# Substitutions at an antibody interface with FosB

The antibody Fv examined here covers a patch of the metallothiol transferase FosB from Shouchella clausii, formed mainly by two helices, their adjoining loops and the edge of a strand. The surface mixes acidic and basic side chains with nonpolar groups and exposed backbone.

Target sequence: MVNGINHMTFSVSNMDKAVSFYKHVFMEAPLVLGEKTAYFTIGGTWLALNLQPDIDRKEIRQSYTHIAFSIEESQLDAFYTRLLEAGADILPGRKRQVETEGKSIYFRDPDGHLLEVHTGTLAERLAHYEKTAPDMLVNIDEQNKK

Starting design: VH: QVQLQESGPGLVKPSETLSLTCTVSGFSISDYDWHWVRQAPGKGLEWLGVIFDNGKTNYNTPFTSRLTISVDTSKNQFSLKLSSVTAADTAVYYCARFSEVGKHHWGQGTLVTVSS VL: EIVLTQSPDFQSVTPKEKVTITCRASQSVNSDLHWYQQKPDQSPKLLIKHAKMLLSGIPSRFSGSGSGTDFTLTINSLEAEDAATYYCQQDYGFLITFGQGTKLEIK

In silico complex, binder last:
């Protein structure tokens, strides 16, 4: 039985740039810092950065595949400011109903990995879709078993 | 071996634009972030701003309206422009590279005097 | 803005004595605090990065300690060549700041 995410590993092309980005954006000091490897705790989850200088990054920079971290709405403006200070590539968001779907900031790290901070929860999303999307299967009973 | 070298006029008239260039050797300018720091005579060090490899910038708050940092990748150079200068802008100007995992690198510095 | 306050501003010191310079940050900078030496008409020279990591080529009489808000640079047996101005610098916040400097002179 899986009990959660143990860690995430990102391939980075420049350790100096990557460490600077994650340290400043997330306000976390690295737990391990070397030329080829750095470890962080981001939102309680182990994030590993491993140096790979010679791989193509074009597909990663185009992909919708991403990691979303939870954030309180009261912290969004400060987080946005930190992204600007870090020179992050901040993406336009999608149109949402803020009260029921939450707010997000989408951005890319120096290597093009897509990241999100999000204020909403799955439970809130299911409740919203149950009321507004009659053409989708919303299986609230499966969530309630948890 | 990494070297940074500042160049530009040593004298600028008040209200005009101070313009400096830093030439980088030993590194590709596209691989790092690049900083400007200044030091007024007899005073401490003051960070001015940074340009990231993607062309975005972050400037120290007092300079946000007057400072422009830019890059010329074909010449492996980055530049500083500070508009509307006064005598308070007289300083030694340094270009620099700061590193999380390695050494920091500084230019030799160039004195710019703002005077009529 | 993270303000770094050094103490003392100036110190006249006898050779072979121990010298302590402090740097206090207005908020935590974790270990992202670095120490520089600057001699007249020279660019700053990095001595210690990440509070405690002595760079290669820097004499072992230099050491750094601290984390969070309170940091110390120590010179265990001062040499005449150590007469200089010393700065702390933080890069935890992306707005980089320096301390105001500590000038050491030899008696």
């Amino acid at each position: 039985m899986v009990n959660g995410i143990n860690h995430m590993t990102f391939s980075v092309s420049n350790m100096d740039k990557a460490v600077s980005f994650y340290k400043h954006v997330f306000m976390e000091a690295p737990l391990v810092l070397g030329e080829k490897t750095a470890y962080f705790t981001i939102g309680g989850t182990w994030l590993a950065l491993n140096l790979q200088p010679d791989i193509d990054r074009k597909e990663i920079r185009q992909s919708y595949t991403h990691i979303a971290f939870s954030i309180e709405e009261s912290q969004l403006d400060a987080f946005y400011t930190r992204l600007l200070e870090a020179g992050a590539d901040i993406l336009p968001g999608r149109k949402r109903q803020v009260e029921t779907e939450g707010k997000s900031i989408y951005f890319r790290d120096p290597d093009g990995h897509l990241l999100e901070v999000h204020t909403g929860t799955l439970a809130e999303r299911l409740a919203h879709y149950e009321k507004t999307a009659p053409d989708m299967l919303v299986n609230i009973d499966e969530q309630n078993k948890k | 071996q990494v070297q940074l070298q500042e160049s530009g006029p040593g004298l600028v008239k008040p209200s005009e634009t101070l313009s400096l260039t830093c030439t980088v050797s030993g590194f590709s300018i596209s691989d790092y972030d690049w900083h400007w720091v200044r030091q007024a005579p007899g005073k401490g060090l003051e960070w001015l701003g940074v340009i990231f490899d993607n062309g975005k910038t972050n400037y120290n708050t007092p300079f946000t309206s007057r400072l422009t940092i830019s890059v010329d990748t074909s010449k492996n150079q980055f530049s500083l422009k500070l508009s509307s200068v006064t005598a308070a802008d007289t300083a030694v100007y340094y270009c620099a590279r700061f590193s999380e995992v390695g050494k920091h690198h500084w230019g030799q510095g160039t004195l710019v005097t703002v005077s009529s | 803005e993270i303000v770094l306050t050094q103490s003392p501003d100036f110190q006249s010191v006898t050779p072979k004595e121990k010298v302590t310079i402090t740097c206090r940050a207005s908020q935590s900078v974790n270990s992202d605090l670095h120490w520089y030496q600057q001699k007249p008409d020279q660019s700053p020279k990095l001595l210690i990065k990440h509070a405690k990591m002595l760079l290669s080529g820097i004499p072992s009489r230099f050491s750094g300690s601290g984390s969070g808000t309170d940091f110390t640079l120590t010179i265990n047996s001062l040499e005449a060549e150590d007469a200089a101005t010393y700065y702390c610098q933080q890069d935890y916040g992306f707005l980089i700041t320096f301390g105001q400097g500590t000038k050491l002179e030899i008696k």

Every structure and outcome below is a model's prediction, not an experimental finding. Binder residues are marked HC (heavy chain) or LC (light chain), and unmarked residues belong to FosB. Numbering is sequential along each chain and follows no antibody scheme.

Initially, the third HC loop meets Asp16 and Lys23, the second reaches Lys17 and the stretch from Glu85 to Ala88, and the LC loops gather around Lys23, His24 and Met27. Each step modifies the template, the best design so far, and is judged against it.

## Step 1: HC N54H and HC V101R

HC Asn54 hydrogen-bonds to the Gly87 backbone, while HC Val101 touches Leu33 and bonds to Asp16 through its own backbone. With both replaced, predicted affinity is diminished versus the template. HC His54 adds backbone partners and HC Arg101 forms a salt bridge with Asp16, but HC Phe52 loses Ala86 and Gly87. The new polar contacts may not repay the disturbance nearby.

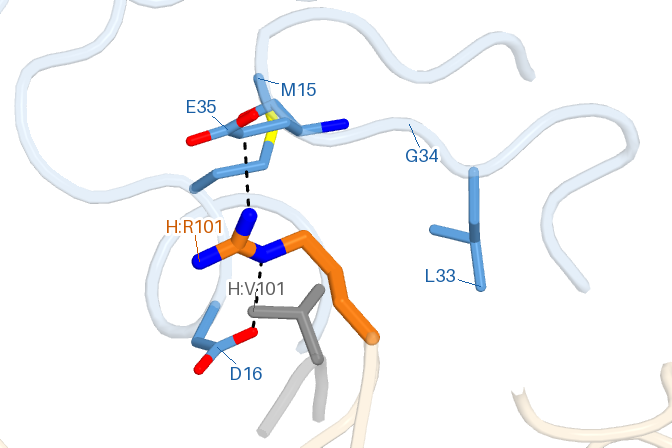
HC V101R near Met15, Asp16, Leu33 and Glu35, with the old side chain gray, the new one orange and target residues blue. Each close-up shows one of several predicted models, with close polar atoms joined by dashes; a bond that most other predictions lack is treated as absent in the text.

## Step 2: HC S30Q and HC Y32H

HC Ser30 has no stable contact, and HC Tyr32 only grazes Asn14 and Asp16. Following these substitutions, modelled affinity is maintained, and the template stays. Neither new residue engages FosB steadily, which suggests that these side chains are peripheral.

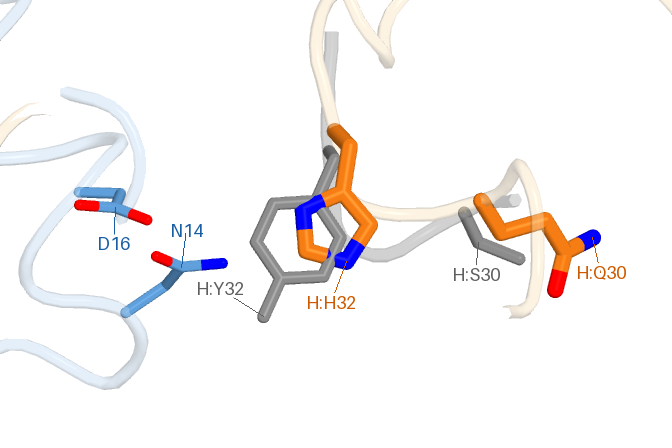
HC Y32H and HC S30Q, with Asn14 and Asp16.

## Step 3: HC E100H

HC Glu100 lies against Val19 and Ser20 and forms a salt bridge with Lys23. In silico, the variant's affinity declines relative to the template. Histidine keeps the backbone bond to Asp16 and gains a hydrogen bond to Ser20, but gives up the salt bridge. A negative charge near Lys23 is probably worth more, although contacts also lapse at HC Phe52 and HC Lys56.

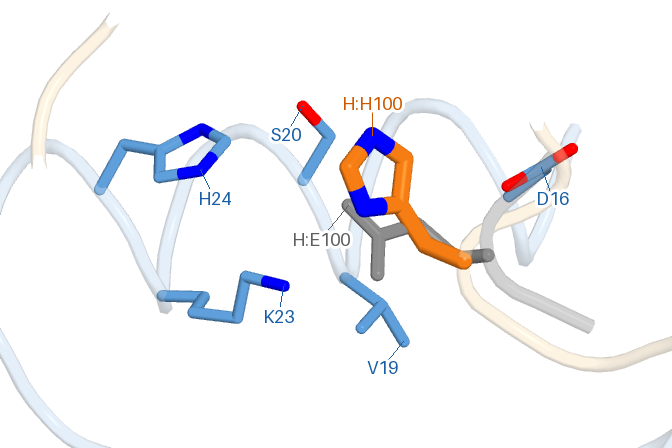
HC E100H beside Asp16, Val19, Ser20 and Lys23.

## Step 4: LC S31G

LC Ser31 makes no lasting contact with FosB. With glycine in its place, predicted affinity is retained, and the template is unchanged. Glycine also finds no partner, so the serine hydroxyl appears dispensable.

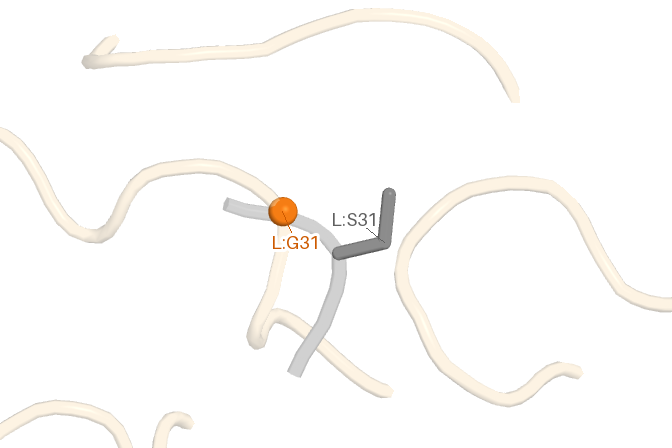
LC S31G, with no target residue near enough to draw.

## Step 5: HC F52Y and LC N30G

HC Phe52 rests on Glu85, Ala86 and Gly87, while LC Asn30 brushes Ala29. Computed affinity following the pair is maintained, and neither is adopted. HC Tyr52 only skims Glu85, LC Gly30 has no steady partner, and hydrogen bonds to the Gly87 and Ala88 backbone disappear. The contacts do not explain why these losses cost so little.

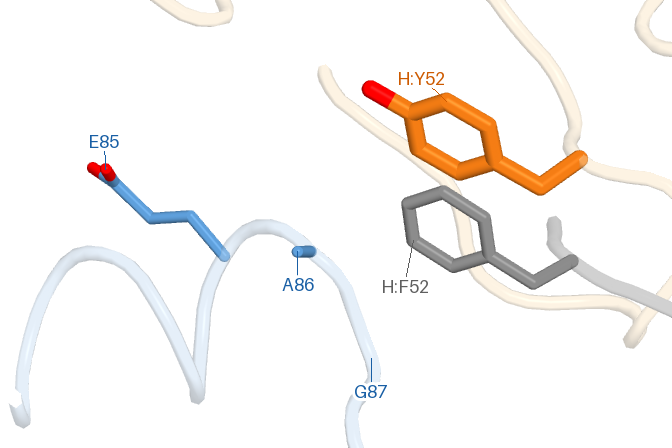
HC F52Y beside Glu85, Ala86 and Gly87.

## Step 6: LC N30K and LC Y92F

LC Asn30 scarcely reaches Ala29, and LC Tyr92 leans on Met27. In silico, this variant's affinity improves greatly, and it becomes the template. LC Lys30 settles against Ala29, while LC Phe92 spreads across Lys23, Met27, Glu28 and Ala29. Removing the hydroxyl, a group that is costly to bury unpaired, may let the ring sit closer to this loop. The two substitutions arrive together, however, so neither can take sole credit.

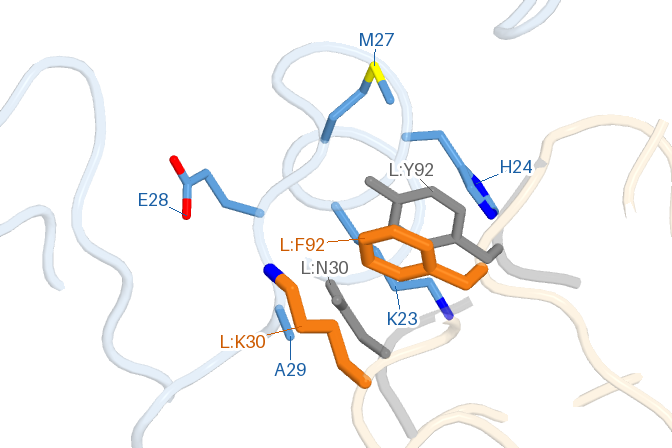
LC Y92F and LC N30K near Lys23, Met27, Glu28 and Ala29.

## Step 7: HC K56G and LC F92R

HC Lys56 touches Gly87, and LC Phe92 covers Lys23 and Met27 through Ala29. Predicted affinity is sharply diminished versus the template. HC Gly56 loses contact, and LC Arg92 engages only Met27, partly through a hydrogen bond to its backbone. A flexible, charged side chain probably replaces the ring's broad face poorly, though the glycine may contribute.

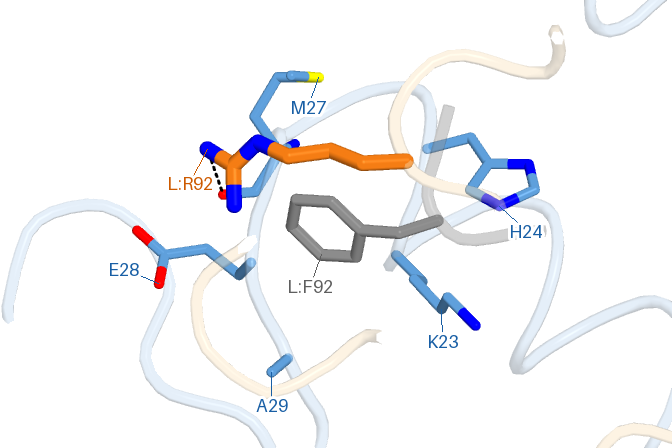
LC F92R near Lys23, Met27, Glu28 and Ala29.

## Step 8: HC F52Y and LC F92V

HC Phe52 lies along Glu85 through Gly87, and LC Phe92 spans Lys23 and the Met27 loop. With the template as reference, modelled affinity decreases greatly. HC Tyr52 just grazes Glu85, and LC Val92 reaches only Met27. Because HC F52Y is tolerated in step 5, valine is the likelier cause: it is nonpolar, but apparently too small.

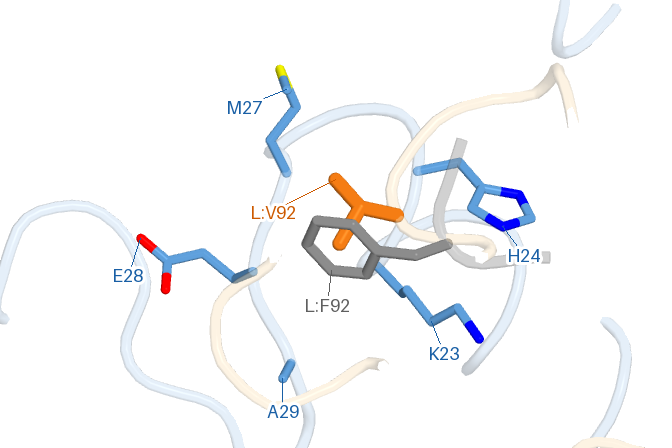
LC F92V near Lys23, Met27, Glu28 and Ala29.

## Step 9: LC K30N and LC F92R

LC Lys30 and LC Phe92 share Ala29, and the ring also meets Lys23, Met27 and Glu28. In silico, the variant's affinity declines. Both new residues hydrogen-bond to the Met27 backbone, but neither touches Ala29. Polar bonds to this loop seem a poor exchange for close packing.

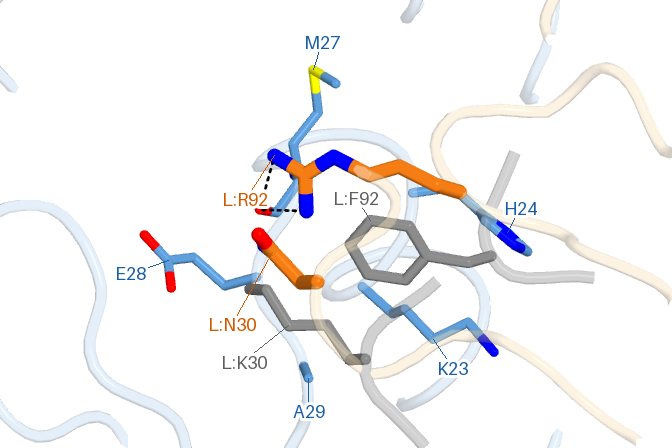
LC F92R and LC K30N beside Met27, Glu28 and Ala29.

## Step 10: LC F94L

LC Phe94 sits between the helices, against His24, Arg82, Glu85 and Ala86. Predicted affinity is improved over the template, and the substitution is carried forward. Leucine touches the same residues, so the contacts alone do not explain the gain. Its smaller, branched side chain may fit the space more comfortably.

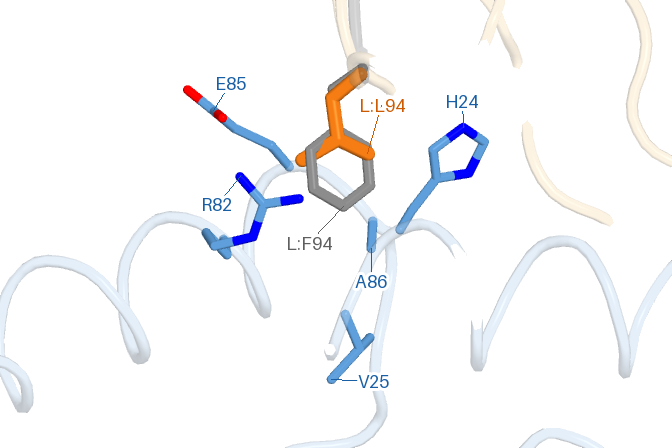
LC F94L among His24, Arg82, Glu85 and Ala86.

## Step 11: LC D32Q and LC L95K

LC Asp32 forms a salt bridge with Lys23, whereas LC Leu95 has no regular target partner. Following the pair, computed affinity increases, and both enter the template. LC Gln32 hydrogen-bonds to Lys23 and reaches Ala29, LC Lys95 pairs with Glu85, and LC Lys30 gains a salt bridge with Glu28. Lys23 still has HC Glu100 and LC Asp91 as acidic partners, which may make LC Asp32 expendable. The share due to each substitution is unresolved.

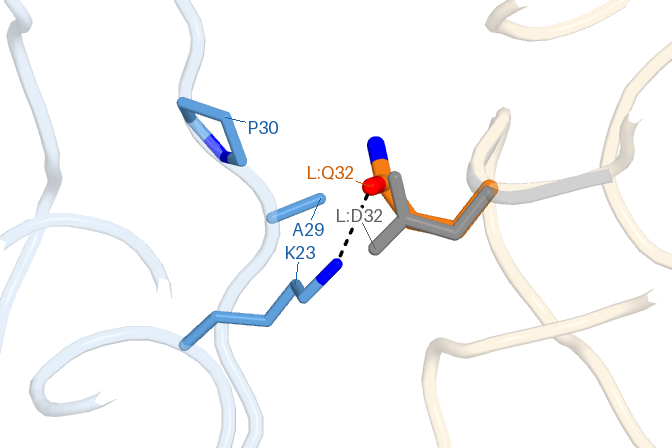
LC D32Q beside Lys23, Ala29 and Pro30.

## Step 12: LC K30I

LC Lys30 pairs with Glu28 and rests on Ala29. In silico, the variant's affinity is on par with the template, which keeps lysine. Isoleucine preserves the Ala29 contact without the salt bridge, suggesting that this ion pair adds little.

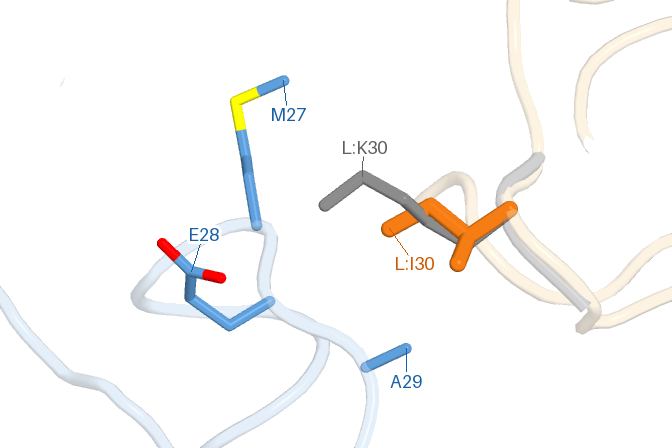
LC K30I beside Met27, Glu28 and Ala29.

## Step 13: HC V101Y and LC K95Y

HC Val101 touches Met15 and Leu33, and LC Lys95 bridges to Glu85. Predicted affinity is retained, and the template stands. HC Tyr101 lies along Leu33, Gly34 and Glu35, while LC Tyr95 presses against Glu85 and hydrogen-bonds to it. Each tyrosine may supply about as much as it displaces, although opposing effects could also cancel.

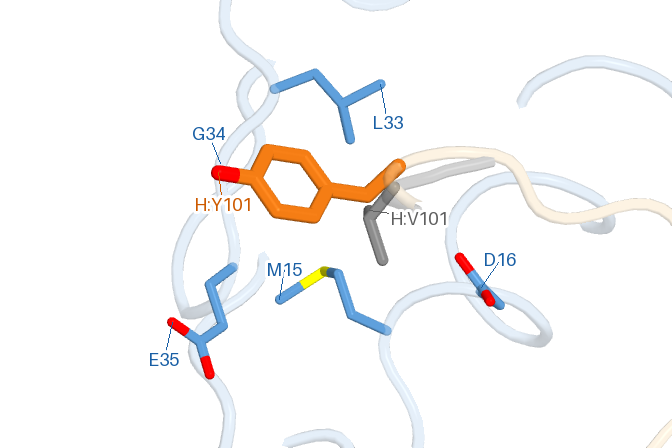
HC V101Y near Met15, Leu33, Gly34 and Glu35.

## Step 14: HC S30D and HC V101W

HC Ser30 brushes Lys17, and HC Val101 contacts Met15, Asp16 and Leu33. Modelled affinity following these substitutions is maintained, and neither is kept. HC Asp30 stays marginal, while HC Trp101 extends along Leu33 through Glu35 and preserves the backbone bond to Asp16. There seems to be room for a large ring, but little reward.

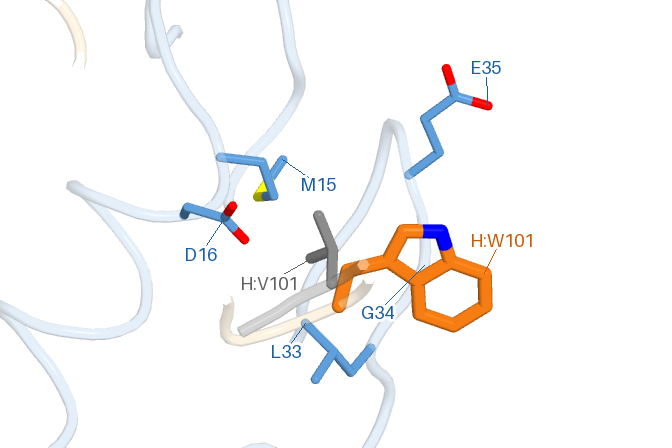
HC V101W near Asp16, Leu33, Gly34 and Glu35.

## Step 15: HC F52N and LC L94Y

HC Phe52 covers Glu85 through Gly87, and LC Leu94 meets His24, Arg82, Glu85 and Ala86. In silico, the variant's affinity matches that of the template, which remains in place. HC Asn52 makes only glancing contact, and LC Tyr94 keeps all of leucine's partners except Arg82. A ring can evidently be accommodated at LC position 94, perhaps because HC position 52 shrinks on the same patch.

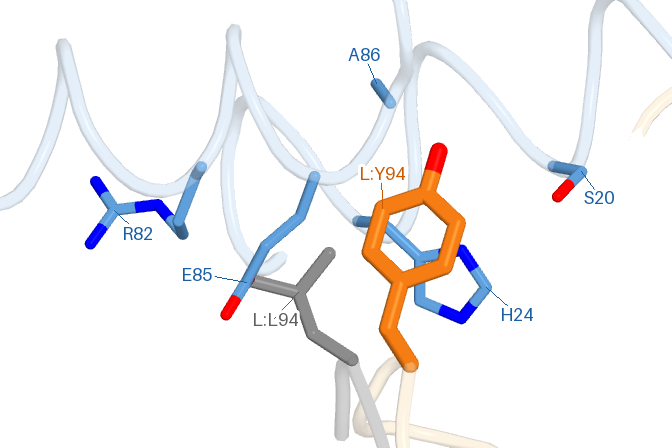
LC L94Y among His24, Arg82, Glu85 and Ala86.

## Step 16: HC S99H and LC L94H

HC Ser99 hydrogen-bonds to Asp16, and LC Leu94 lies between His24 and the Arg82 helix. Predicted affinity is diminished versus the template. Both histidines keep the old partners, and LC His94 adds a bond to the His24 backbone, but LC Lys95 loses its salt bridge. Partly burying a polar ring may be costly, though either substitution could be responsible.

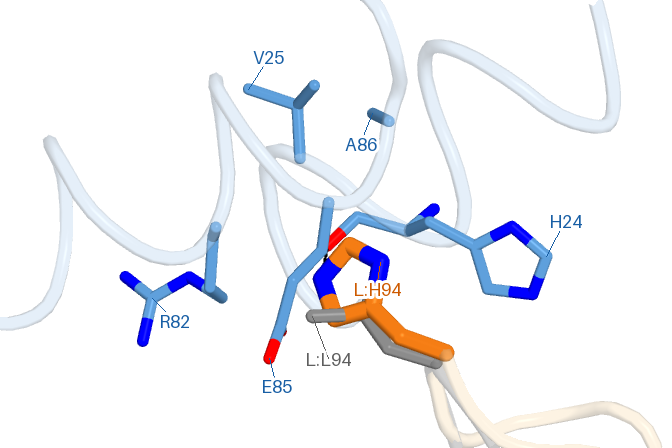
LC L94H among His24, Arg82, Glu85 and Ala86.

## Step 17: LC K30R and LC L94F

LC Lys30 engages Glu28 and Ala29, while LC Leu94 touches His24, Arg82, Glu85 and Ala86. With the template as reference, computed affinity decreases. Both replacements preserve these contacts, and LC Arg30 adds a bond to the Met27 backbone, but LC Gln32 loses its hydrogen bond to Lys23. Given step 10, the return to phenylalanine is the likelier cause.

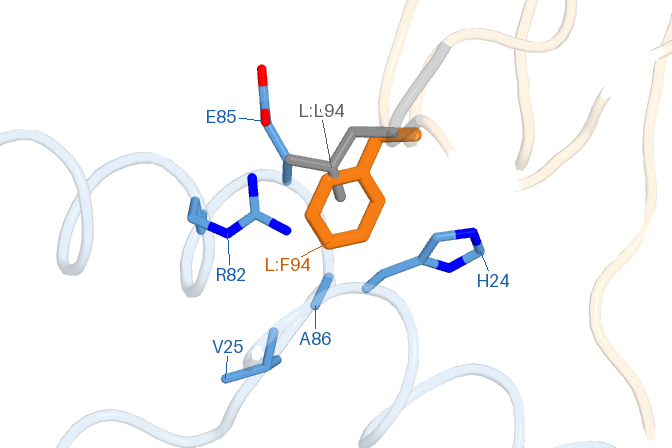
LC L94F among His24, Arg82, Glu85 and Ala86.

## Step 18: LC F92R and LC L94F

LC Phe92 covers Lys23 and the Met27 loop, and LC Leu94 spans the gap from His24 to Arg82. In silico, the variant's affinity declines relative to the template. LC Arg92 again holds only Met27, LC Phe94 misses Arg82, and LC Gln32 lets go of Lys23. Earlier steps suggest that both substitutions contribute.

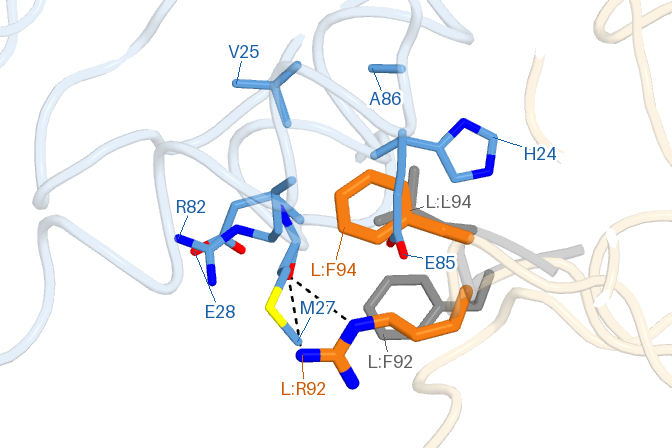
LC L94F and LC F92R, with His24, Met27, Arg82 and Glu85.

## Step 19: HC E100Y and HC V101F

HC Glu100 pairs with Lys23, HC Val101 touches Met15 and Leu33, and both bond to Asp16 through their backbones. Predicted affinity is diminished. HC Tyr100 hydrogen-bonds to Ser20 and Lys23, while HC Phe101 covers more surface but loses its backbone bond to Asp16. Since rings at HC position 101 are tolerated in steps 13 and 14, the lost charge is a plausible cause, as in step 3.

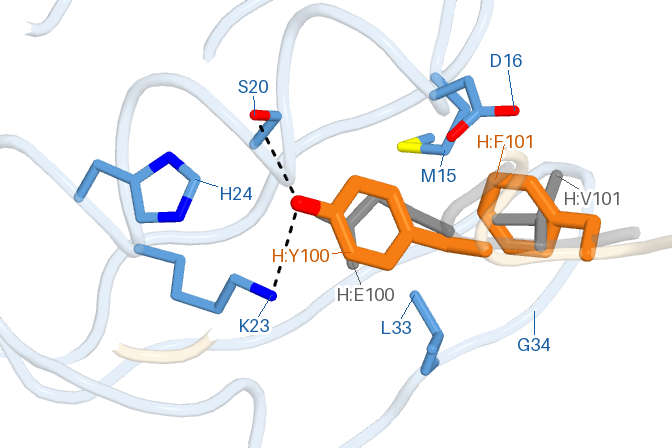
HC E100Y and HC V101F, with Asp16, Ser20, Lys23 and Leu33.

## The resulting design

The best design overall is the template from step 11, carrying LC N30K, D32Q, Y92F, F94L and L95K with an unchanged HC. Its predicted affinity is far better than that of the starting design, and its interface is modelled with confidence.

Final design: VH: QVQLQESGPGLVKPSETLSLTCTVSGFSISDYDWHWVRQAPGKGLEWLGVIFDNGKTNYNTPFTSRLTISVDTSKNQFSLKLSSVTAADTAVYYCARFSEVGKHHWGQGTLVTVSS VL: EIVLTQSPDFQSVTPKEKVTITCRASQSVKSQLHWYQQKPDQSPKLLIKHAKMLLSGIPSRFSGSGSGTDFTLTINSLEAEDAATYYCQQDFGLKITFGQGTKLEIK

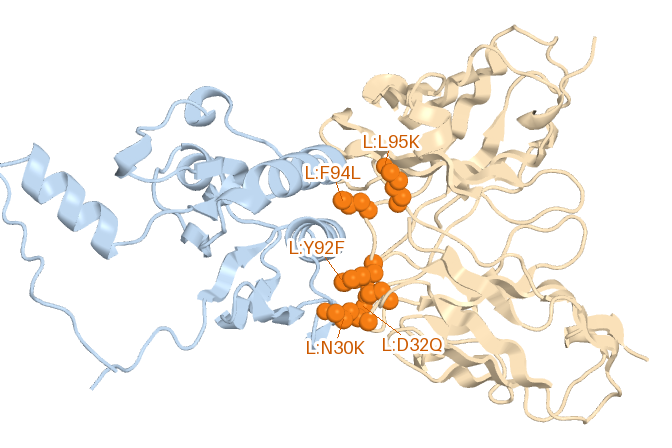
The final complex, with FosB pale blue, the binder pale orange and side chains that differ from the start as orange spheres.

## What FosB asks of a binder

On the LC, the predictions favor a broad nonpolar ring, phenylalanine, at position 92 over Lys23 and the Met27 loop, and leucine at position 94 between the helices. They also favor LC Gln32 beside Lys23 together with LC Lys95 facing Glu85. At LC position 30, lysine and isoleucine both reach Ala29 and serve about equally.

The favored designs keep acidic partners for Lys23, namely HC Glu100 and LC Asp91. They also retain HC Asp53 against Lys17, and surround Asp16 with HC Arg97, HC Ser99 and the backbone of HC positions 100 and 101. Support for LC Asp91, HC Asp53 and HC Arg97 comes from modelled contacts alone, since they are never varied. HC positions 30 and 32 and LC position 31 appear permissive, and HC position 101 accepts tyrosine or tryptophan without evident benefit.

The predictions argue against arginine or valine at LC position 92, phenylalanine and possibly histidine at LC position 94, and removal of the charge at HC position 100. On this surface, they give little reason to trade close packing or the HC Glu100 salt bridge for extra hydrogen bonds.